# Design review: a minibinder for 8-oxo-dGTP diphosphatase

The target was 8-oxo-dGTP diphosphatase from Micrococcales.

Target sequence: MLVRAGCVILVHRSPSRARYPNFWDFPGGHLEPGERGGQALVRELREELNVQITAPAGQAILTRQNAEMFQEVWLVEKFDGDSVNAAPDEHNATGWFGLEEAISLNLADSNYTALFTQFLA

Starting binder: NPRRRVLVIRVRLKAPGRKPVDFTNQVPLDENGEADEAVRQRVLAELRQHVADQMRRHGLSPDDVDVEIEETV

A model of the two together, with the target as the first chain:
Amino acid sequence: MLVRAGCVILVHRSPSRARYPNFWDFPGGHLEPGERGGQALVRELREELNVQITAPAGQAILTRQNAEMFQEVWLVEKFDGDSVNAAPDEHNATGWFGLEEAISLNLADSNYTALFTQFLA
Amino acid sequence: NPRRRVLVIRVRLKAPGRKPVDFTNQVPLDENGEADEAVRQRVLAELRQHVADQMRRHGLSPDDVDVEIEETV
């Protein structure tokens, strides 16, 4: 979850995606073999948005597990670079949203609205 | 300095009493630094659709908003 000036950057998942097509989601992706969550986040944000971060310390702001997946969401408030859609096959848009706008989106996970309320207010 | 390899398109939705919302994407540039016009128009149409979806979700009329389009190489 990249935050700046009370806004969050989100990515719109391409219609061709197998999971959650046409939903707004956080930038990120799967762990690679031997990779830790922080290392995966640094790699994914560079690949998807062309932004550079230091791997976050502490704990994820959201942890979710179901029968099919394990998900962590991390808060990032400091980053370098211009946020562009660097993965056009996976996402067909990016956007910066304030609290009201973000909660109104077609979100990949309804639990994201609690994070927006907590960190964008 | 390196040549830019993409055209960045930003469509900004501005409405009274709300923070501006930016929708962005990119179009590849060829070796002459030119974007394919059909690809550019498709990307722009998709960004405009995202603006229209945002307006519908918030009940915003086209008469009440300002939509700015910026293209940067």

All structures and binding effects described here were computed by a predictive model, and none was measured in a laboratory.

## The binder's second strand and first helix

Trial 1 made F23Y in the second strand. The starting design, the initial baseline, had no reliable placement on the target, so none of its residues had assignable contacts. Predicted binding stayed about the same, and Phe23 was retained. Tyr23 lay against target Trp24 and Phe97, where its added hydroxyl apparently offered little.

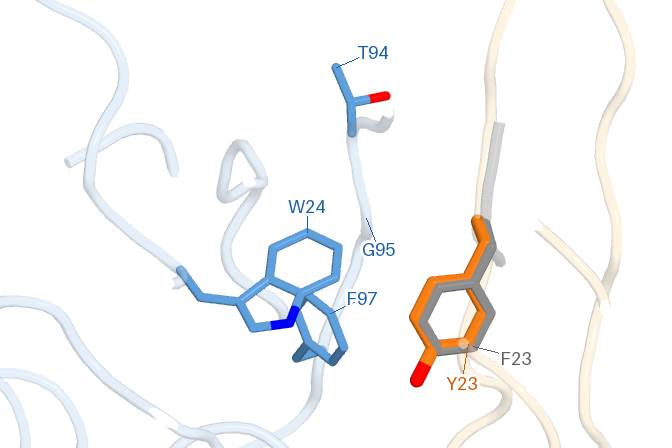
F23Y beside target Trp24, Thr94, Gly95 and Phe97, with the old side chain gray, the new one orange and target residues blue. These views use one predicted model apiece and draw its polar contacts as dashes; the text goes by what most predictions agree on, which may be fewer bonds.

Trial 2 tried Q26F, replacing a polar amide on the same strand with an aromatic ring. The variant was predicted to bind worse and was dropped. Its placement remained uncertain, so no contact explained the decline.

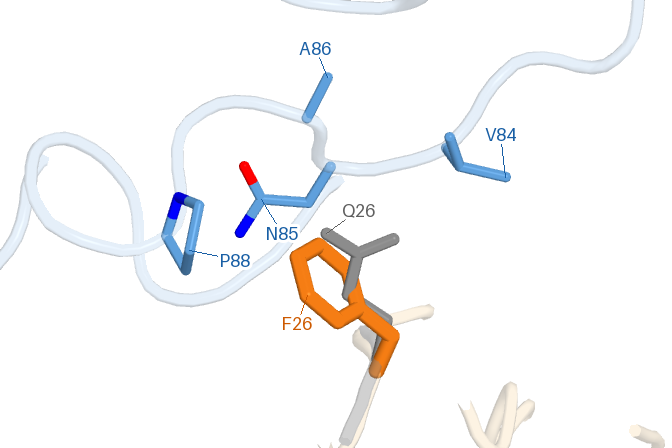
Q26F with target Val84, Asn85, Ala86 and Pro88.

Trial 3 moved to the first helix with Q54Y, again replacing a glutamine that had no known partner. This too was predicted to bind worse, and Gln54 stayed. The tyrosine gained no dependable contacts.

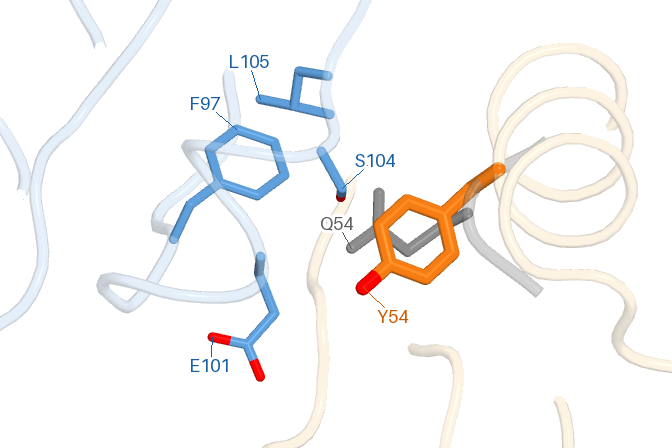
Q54Y with target Phe97, Glu101, Ser104 and Leu105.

In trial 4, E46M+H50Y removed a negative charge from the helix and enlarged a ring one turn away. Predicted binding worsened, and neither edit was kept. Without a settled pose, the cause was unclear.

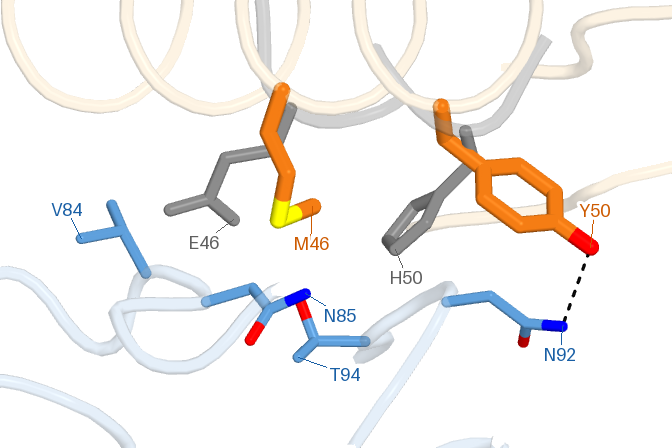
E46M+H50Y near target Val84, Asn85, Asn92 and Thr94, with the old binder laid onto the new pose.

Trial 5, D22Q+E46L, neutralized one acidic residue on the strand and another on the helix. The pair was predicted to bind worse than the starting design and was discarded. The complex was again too uncertain to interpret.

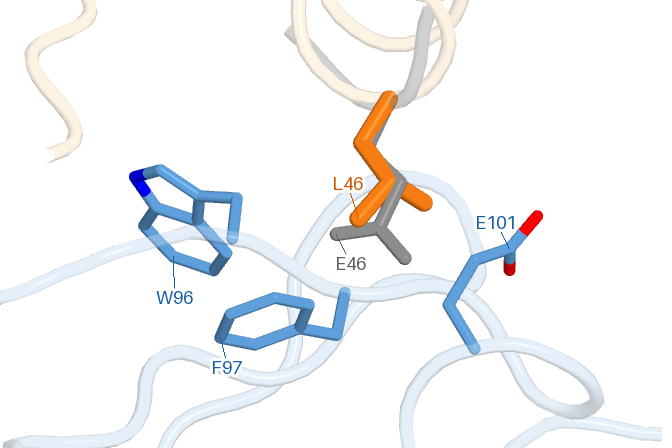
E46L near target Trp96, Phe97 and Glu101, with the old binder superimposed on the new pose.

Trial 6 combined T24S+R57D, removing a methyl group from the strand and reversing a charge on the helix. The design was predicted to bind far better and became the baseline. It now had a defined pose: binder Ser24 paired backbone to backbone with target Thr94 and also hydrogen-bonded to it separately, while binder Asp57 only grazed target Ser104. Serine may have eased the pairing of binder and target strands, although the trial could not separate its effect from the charge reversal.

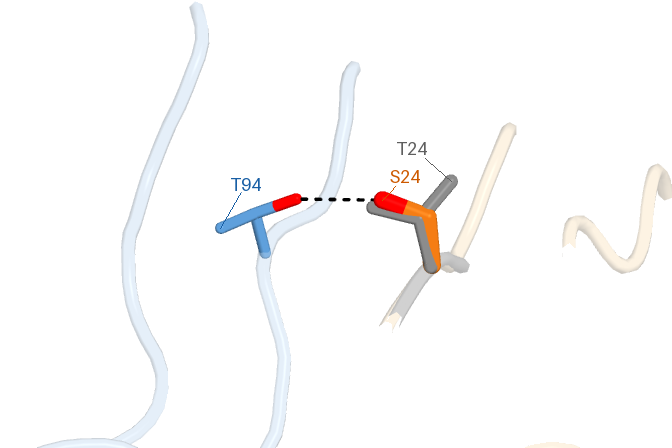
T24S beside target Thr94.

Trial 7 made H50S in the helix, where His50 had rested against target His12 and Trp24. Predicted binding was far worse, so the histidine stayed. The variant lost its reliable placement, suggesting that serine was too small to replace a ring against this aromatic patch.

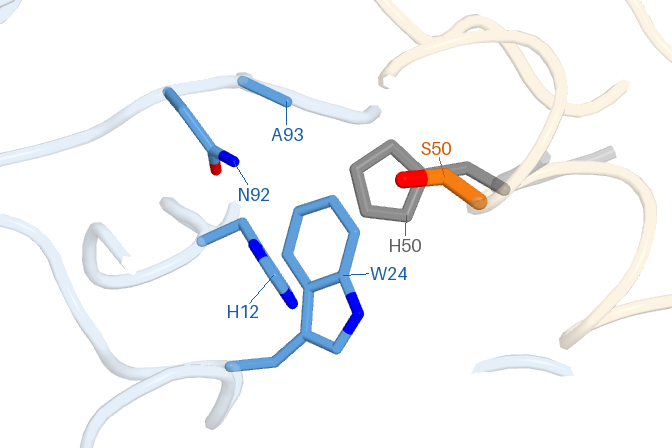
H50S with target His12, Trp24, Asn92 and Ala93.

## The loop and the adjoining strands

Trial 8 tested K19M+S24T. In the binder's loop, Lys19 had hydrogen-bonded to the backbone of target Ala5 and Gly6, while Ser24 on the strand had held target Thr94. The variant was predicted to bind worse and was set aside. Met19 merely brushed target Ala5, Cys7, Gly98 and Glu101, and Thr24 kept the backbone pairing but lost the additional bond to Thr94. Either loss of hydrogen bonding could have been responsible.

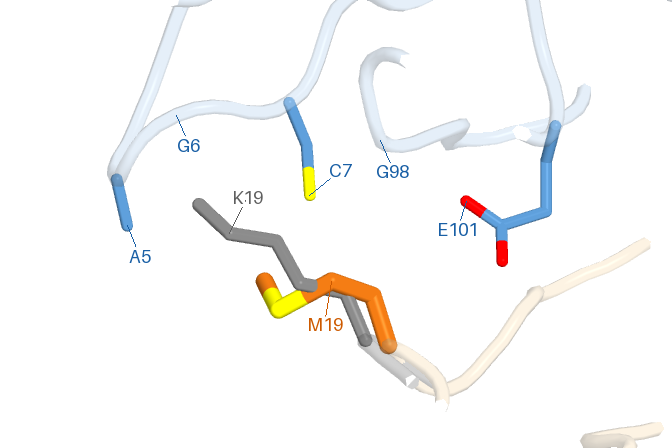
K19M among target Ala5, Gly6, Cys7, Gly98 and Glu101.

Trial 9 introduced D22L on the second strand, where Asp22 had paired with the backbone of target Trp96 and leaned against that residue. The edit was predicted to improve binding and joined the baseline. Leu22 preserved both interactions, and binder Val8 gained contact with target Val84. A nonpolar side chain probably suited the tryptophan better than a carboxylate, which is costly to shield from water.

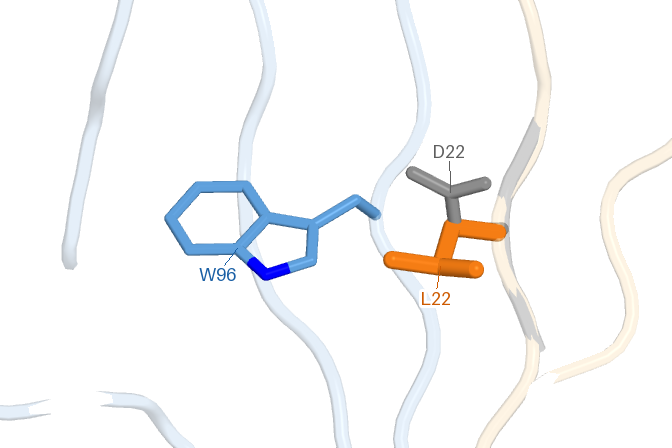
D22L beside target Trp96.

Trial 10 changed the flanking strand residues with V21T+F23R. Val21 had sat against target Phe97 and Glu101, and Phe23 against target Trp24 and Phe97. The resulting design was predicted to bind far worse and was not kept. It no longer docked in a trustworthy way, plausibly because polar and charged groups had disrupted a hydrophobic cluster. Each edit's share was unknown.

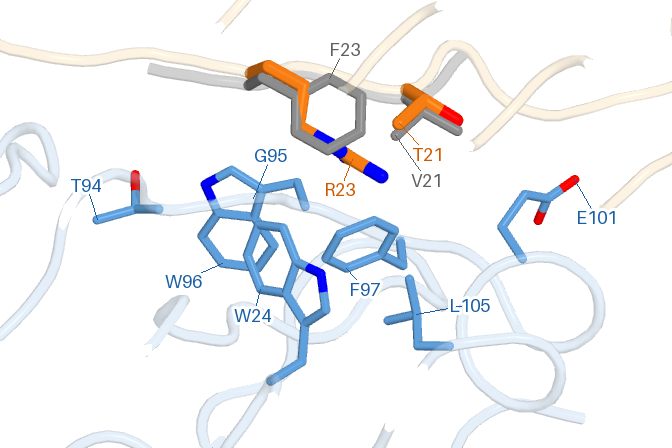
V21T+F23R laid onto the earlier design's pose, near target Trp24, Trp96, Phe97 and Glu101.

Trial 11 made the charge-preserving edits R18K+E46D. Arg18 in the loop had formed salt bridges with target Glu100 and Glu101, whereas Glu46 in the helix had scarcely reached target Asn92. Binding was predicted to be far worse, and the baseline stood. Lys18 bridged only to Glu100, and Asp46 had no persistent partner. Lysine's compact charged tip may have been less able to span both glutamates, but aspartate could also have destabilized the helix.

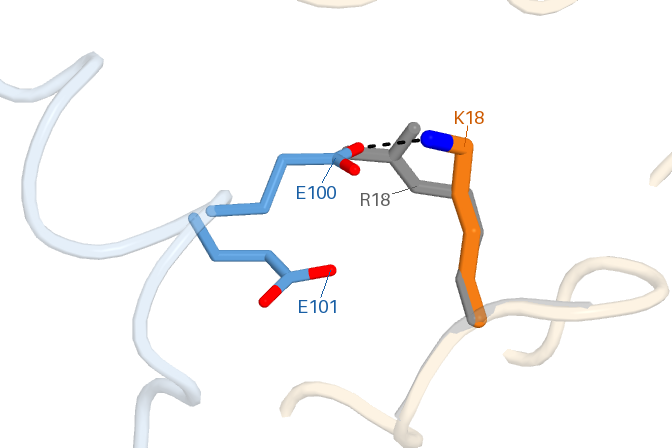
R18K with target Glu100 and Glu101.

In trial 12, R10F+R18M replaced two arginines with nonpolar residues. Arg10, on the first strand, had skimmed target Asp82, Ser83 and Val84, and Arg18 had held the target's glutamate pair. This variant was also predicted to bind far worse and was rejected. Phe10 made no lasting contact, and Met18 lay against target Glu101 without any salt bridge. Binder Lys19 and His58 gained packing with target Gly98 and Glu101, respectively, but the lost polar interactions probably mattered more.

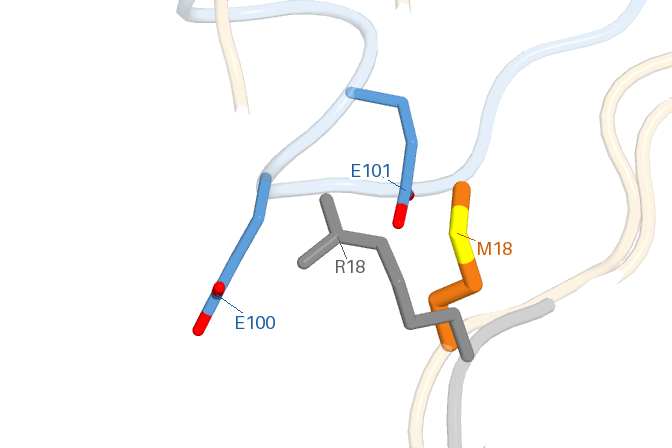
R18M with target Glu100 and Glu101.

## The helix end and the edges of the interface

Trial 13 made Q54K in the helix. Gln54 had nestled against target Glu101 and hydrogen-bonded to its backbone. With lysine, the design was predicted to bind far worse, so the glutamine stayed. No dependable pose remained, despite the nearby negative charge. The site may have needed a neutral amide of this size, which would also fit the earlier result with tyrosine.

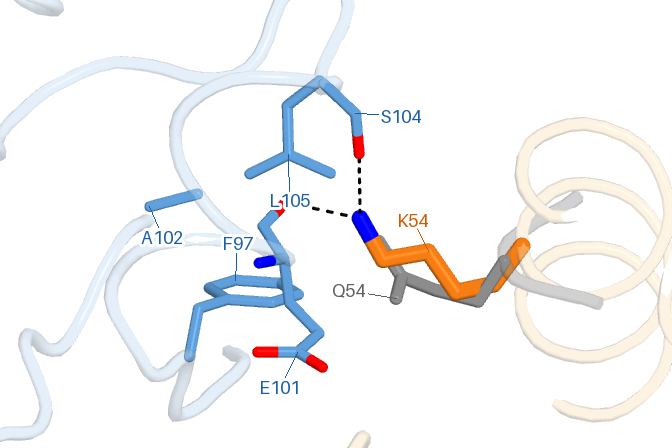
Q54K with target Phe97, Glu101, Ala102, Ser104 and Leu105.

Trial 14 applied Q26T+D57R, returning position 57 to its starting residue. Gln26 had touched target Asn85 and hydrogen-bonded to its backbone, and Asp57 had made only glancing contact with target Ser104. The pair was predicted to bind better, and both edits were carried forward. Thr26 kept the hydrogen bond, while Arg57 packed against Ser104 and bonded to its backbone. Binder Gln54 lost its bond to target Glu101 in this model. Arginine's reach, threonine's preference for strands, or both may have helped.

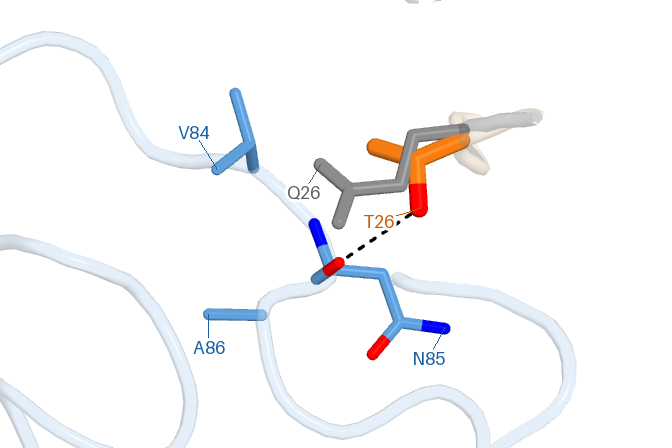
Q26T with target Val84, Asn85 and Ala86.

Trial 15 tested R18H+H58L. Arg18 had still bridged target Glu100 and Glu101, and His58 in the helix had hydrogen-bonded to target Ser104. Predicted binding improved, making this the baseline. His18 hydrogen-bonded to both glutamates, and Leu58 settled against Glu101. Binder Lys19 gained packing with target Gly98 and a backbone hydrogen bond to Glu101, and binder His50 bonded to target Asn92. In exchange, Gln54 lost its packing with Glu101, and Arg57 its bond to Ser104. Engaging both glutamates may have mattered more than carrying a positive charge, though the gain could equally have come from the leucine.

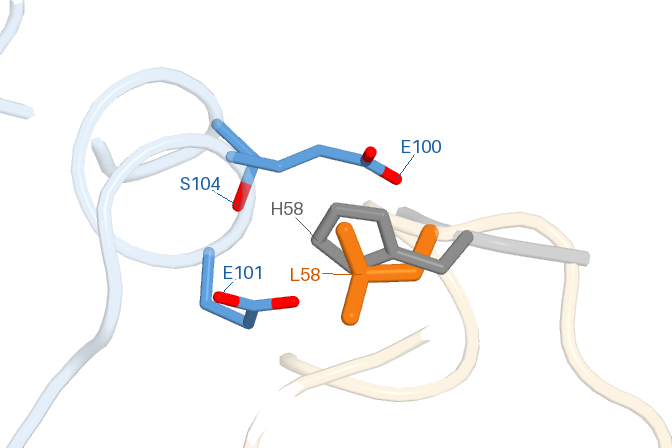
H58L with target Glu100, Glu101 and Ser104.

Trial 16 placed tyrosines on the first and second strands with R10Y+L22Y. Arg10 had lain at the fringe of target Asp82, Ser83 and Val84, and Leu22 had paired with and rested on target Trp96. The variant was predicted to bind worse and was dropped. Tyr10 grazed Ser83 and Val84, and Tyr22 kept leucine's interactions, so the contacts gave no clear explanation.

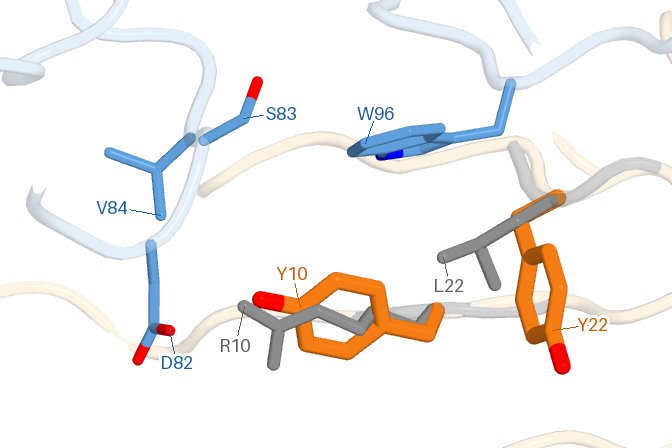
R10Y+L22Y with target Asp82, Ser83, Val84 and Trp96.

## The whole interface

The best design came from trial 15 and differed from the start by R18H+D22L+S24 in place of threonine (T24S), along with Q26T+H58L. It was predicted to bind far better than the starting binder, with a confidently modelled interface.

Final binder: NPRRRVLVIRVRLKAPGHKPVLFSNTVPLDENGEADEAVRQRVLAELRQHVADQMRRLGLSPDDVDVEIEETV

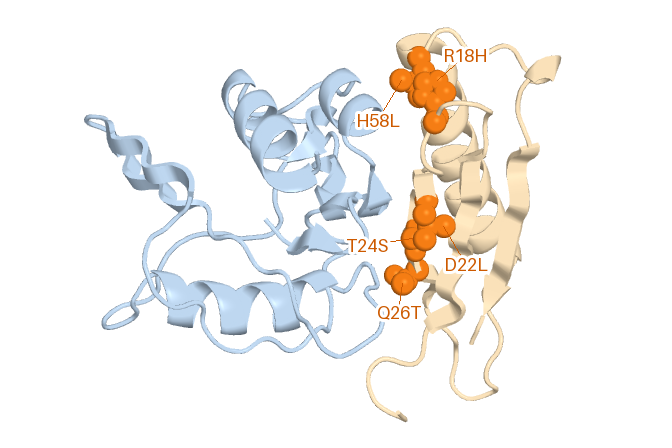
The final complex, with the target pale blue, the binder pale orange and side chains that differ from the start as orange spheres.

The predictions favored a binder strand paired through positions 22 and 24 with the backbone of target Trp96 and Thr94. Leucine was preferred to aspartate at 22, and serine at 24 accompanied the first defined pose. Nonpolar Val21 and aromatic Phe23 covered the patch around target Phe97 and Trp24, while polar Asn25 and Thr26 hydrogen-bonded to target Asn85.

In the loop, the favored design had hydrogen-bond donors: His18 reaching both target Glu100 and Glu101, and Lys19 reaching the backbone of target Ala5. On the helix, it kept His50 against target His12 and Trp24, and Gln54 bonded to target Ser104 and, once more, the Glu101 backbone. Arg57 added packing against target Ser104 and Leu105, and Leu58 against Glu101.

The clearest changes to avoid, according to the predictions, were serine at binder position 50 and lysine or tyrosine at 54. Paired edits also argued, less directly, against polar replacements at 21 and 23, lysine or methionine at 18, methionine at 19 and aromatic rings at 10.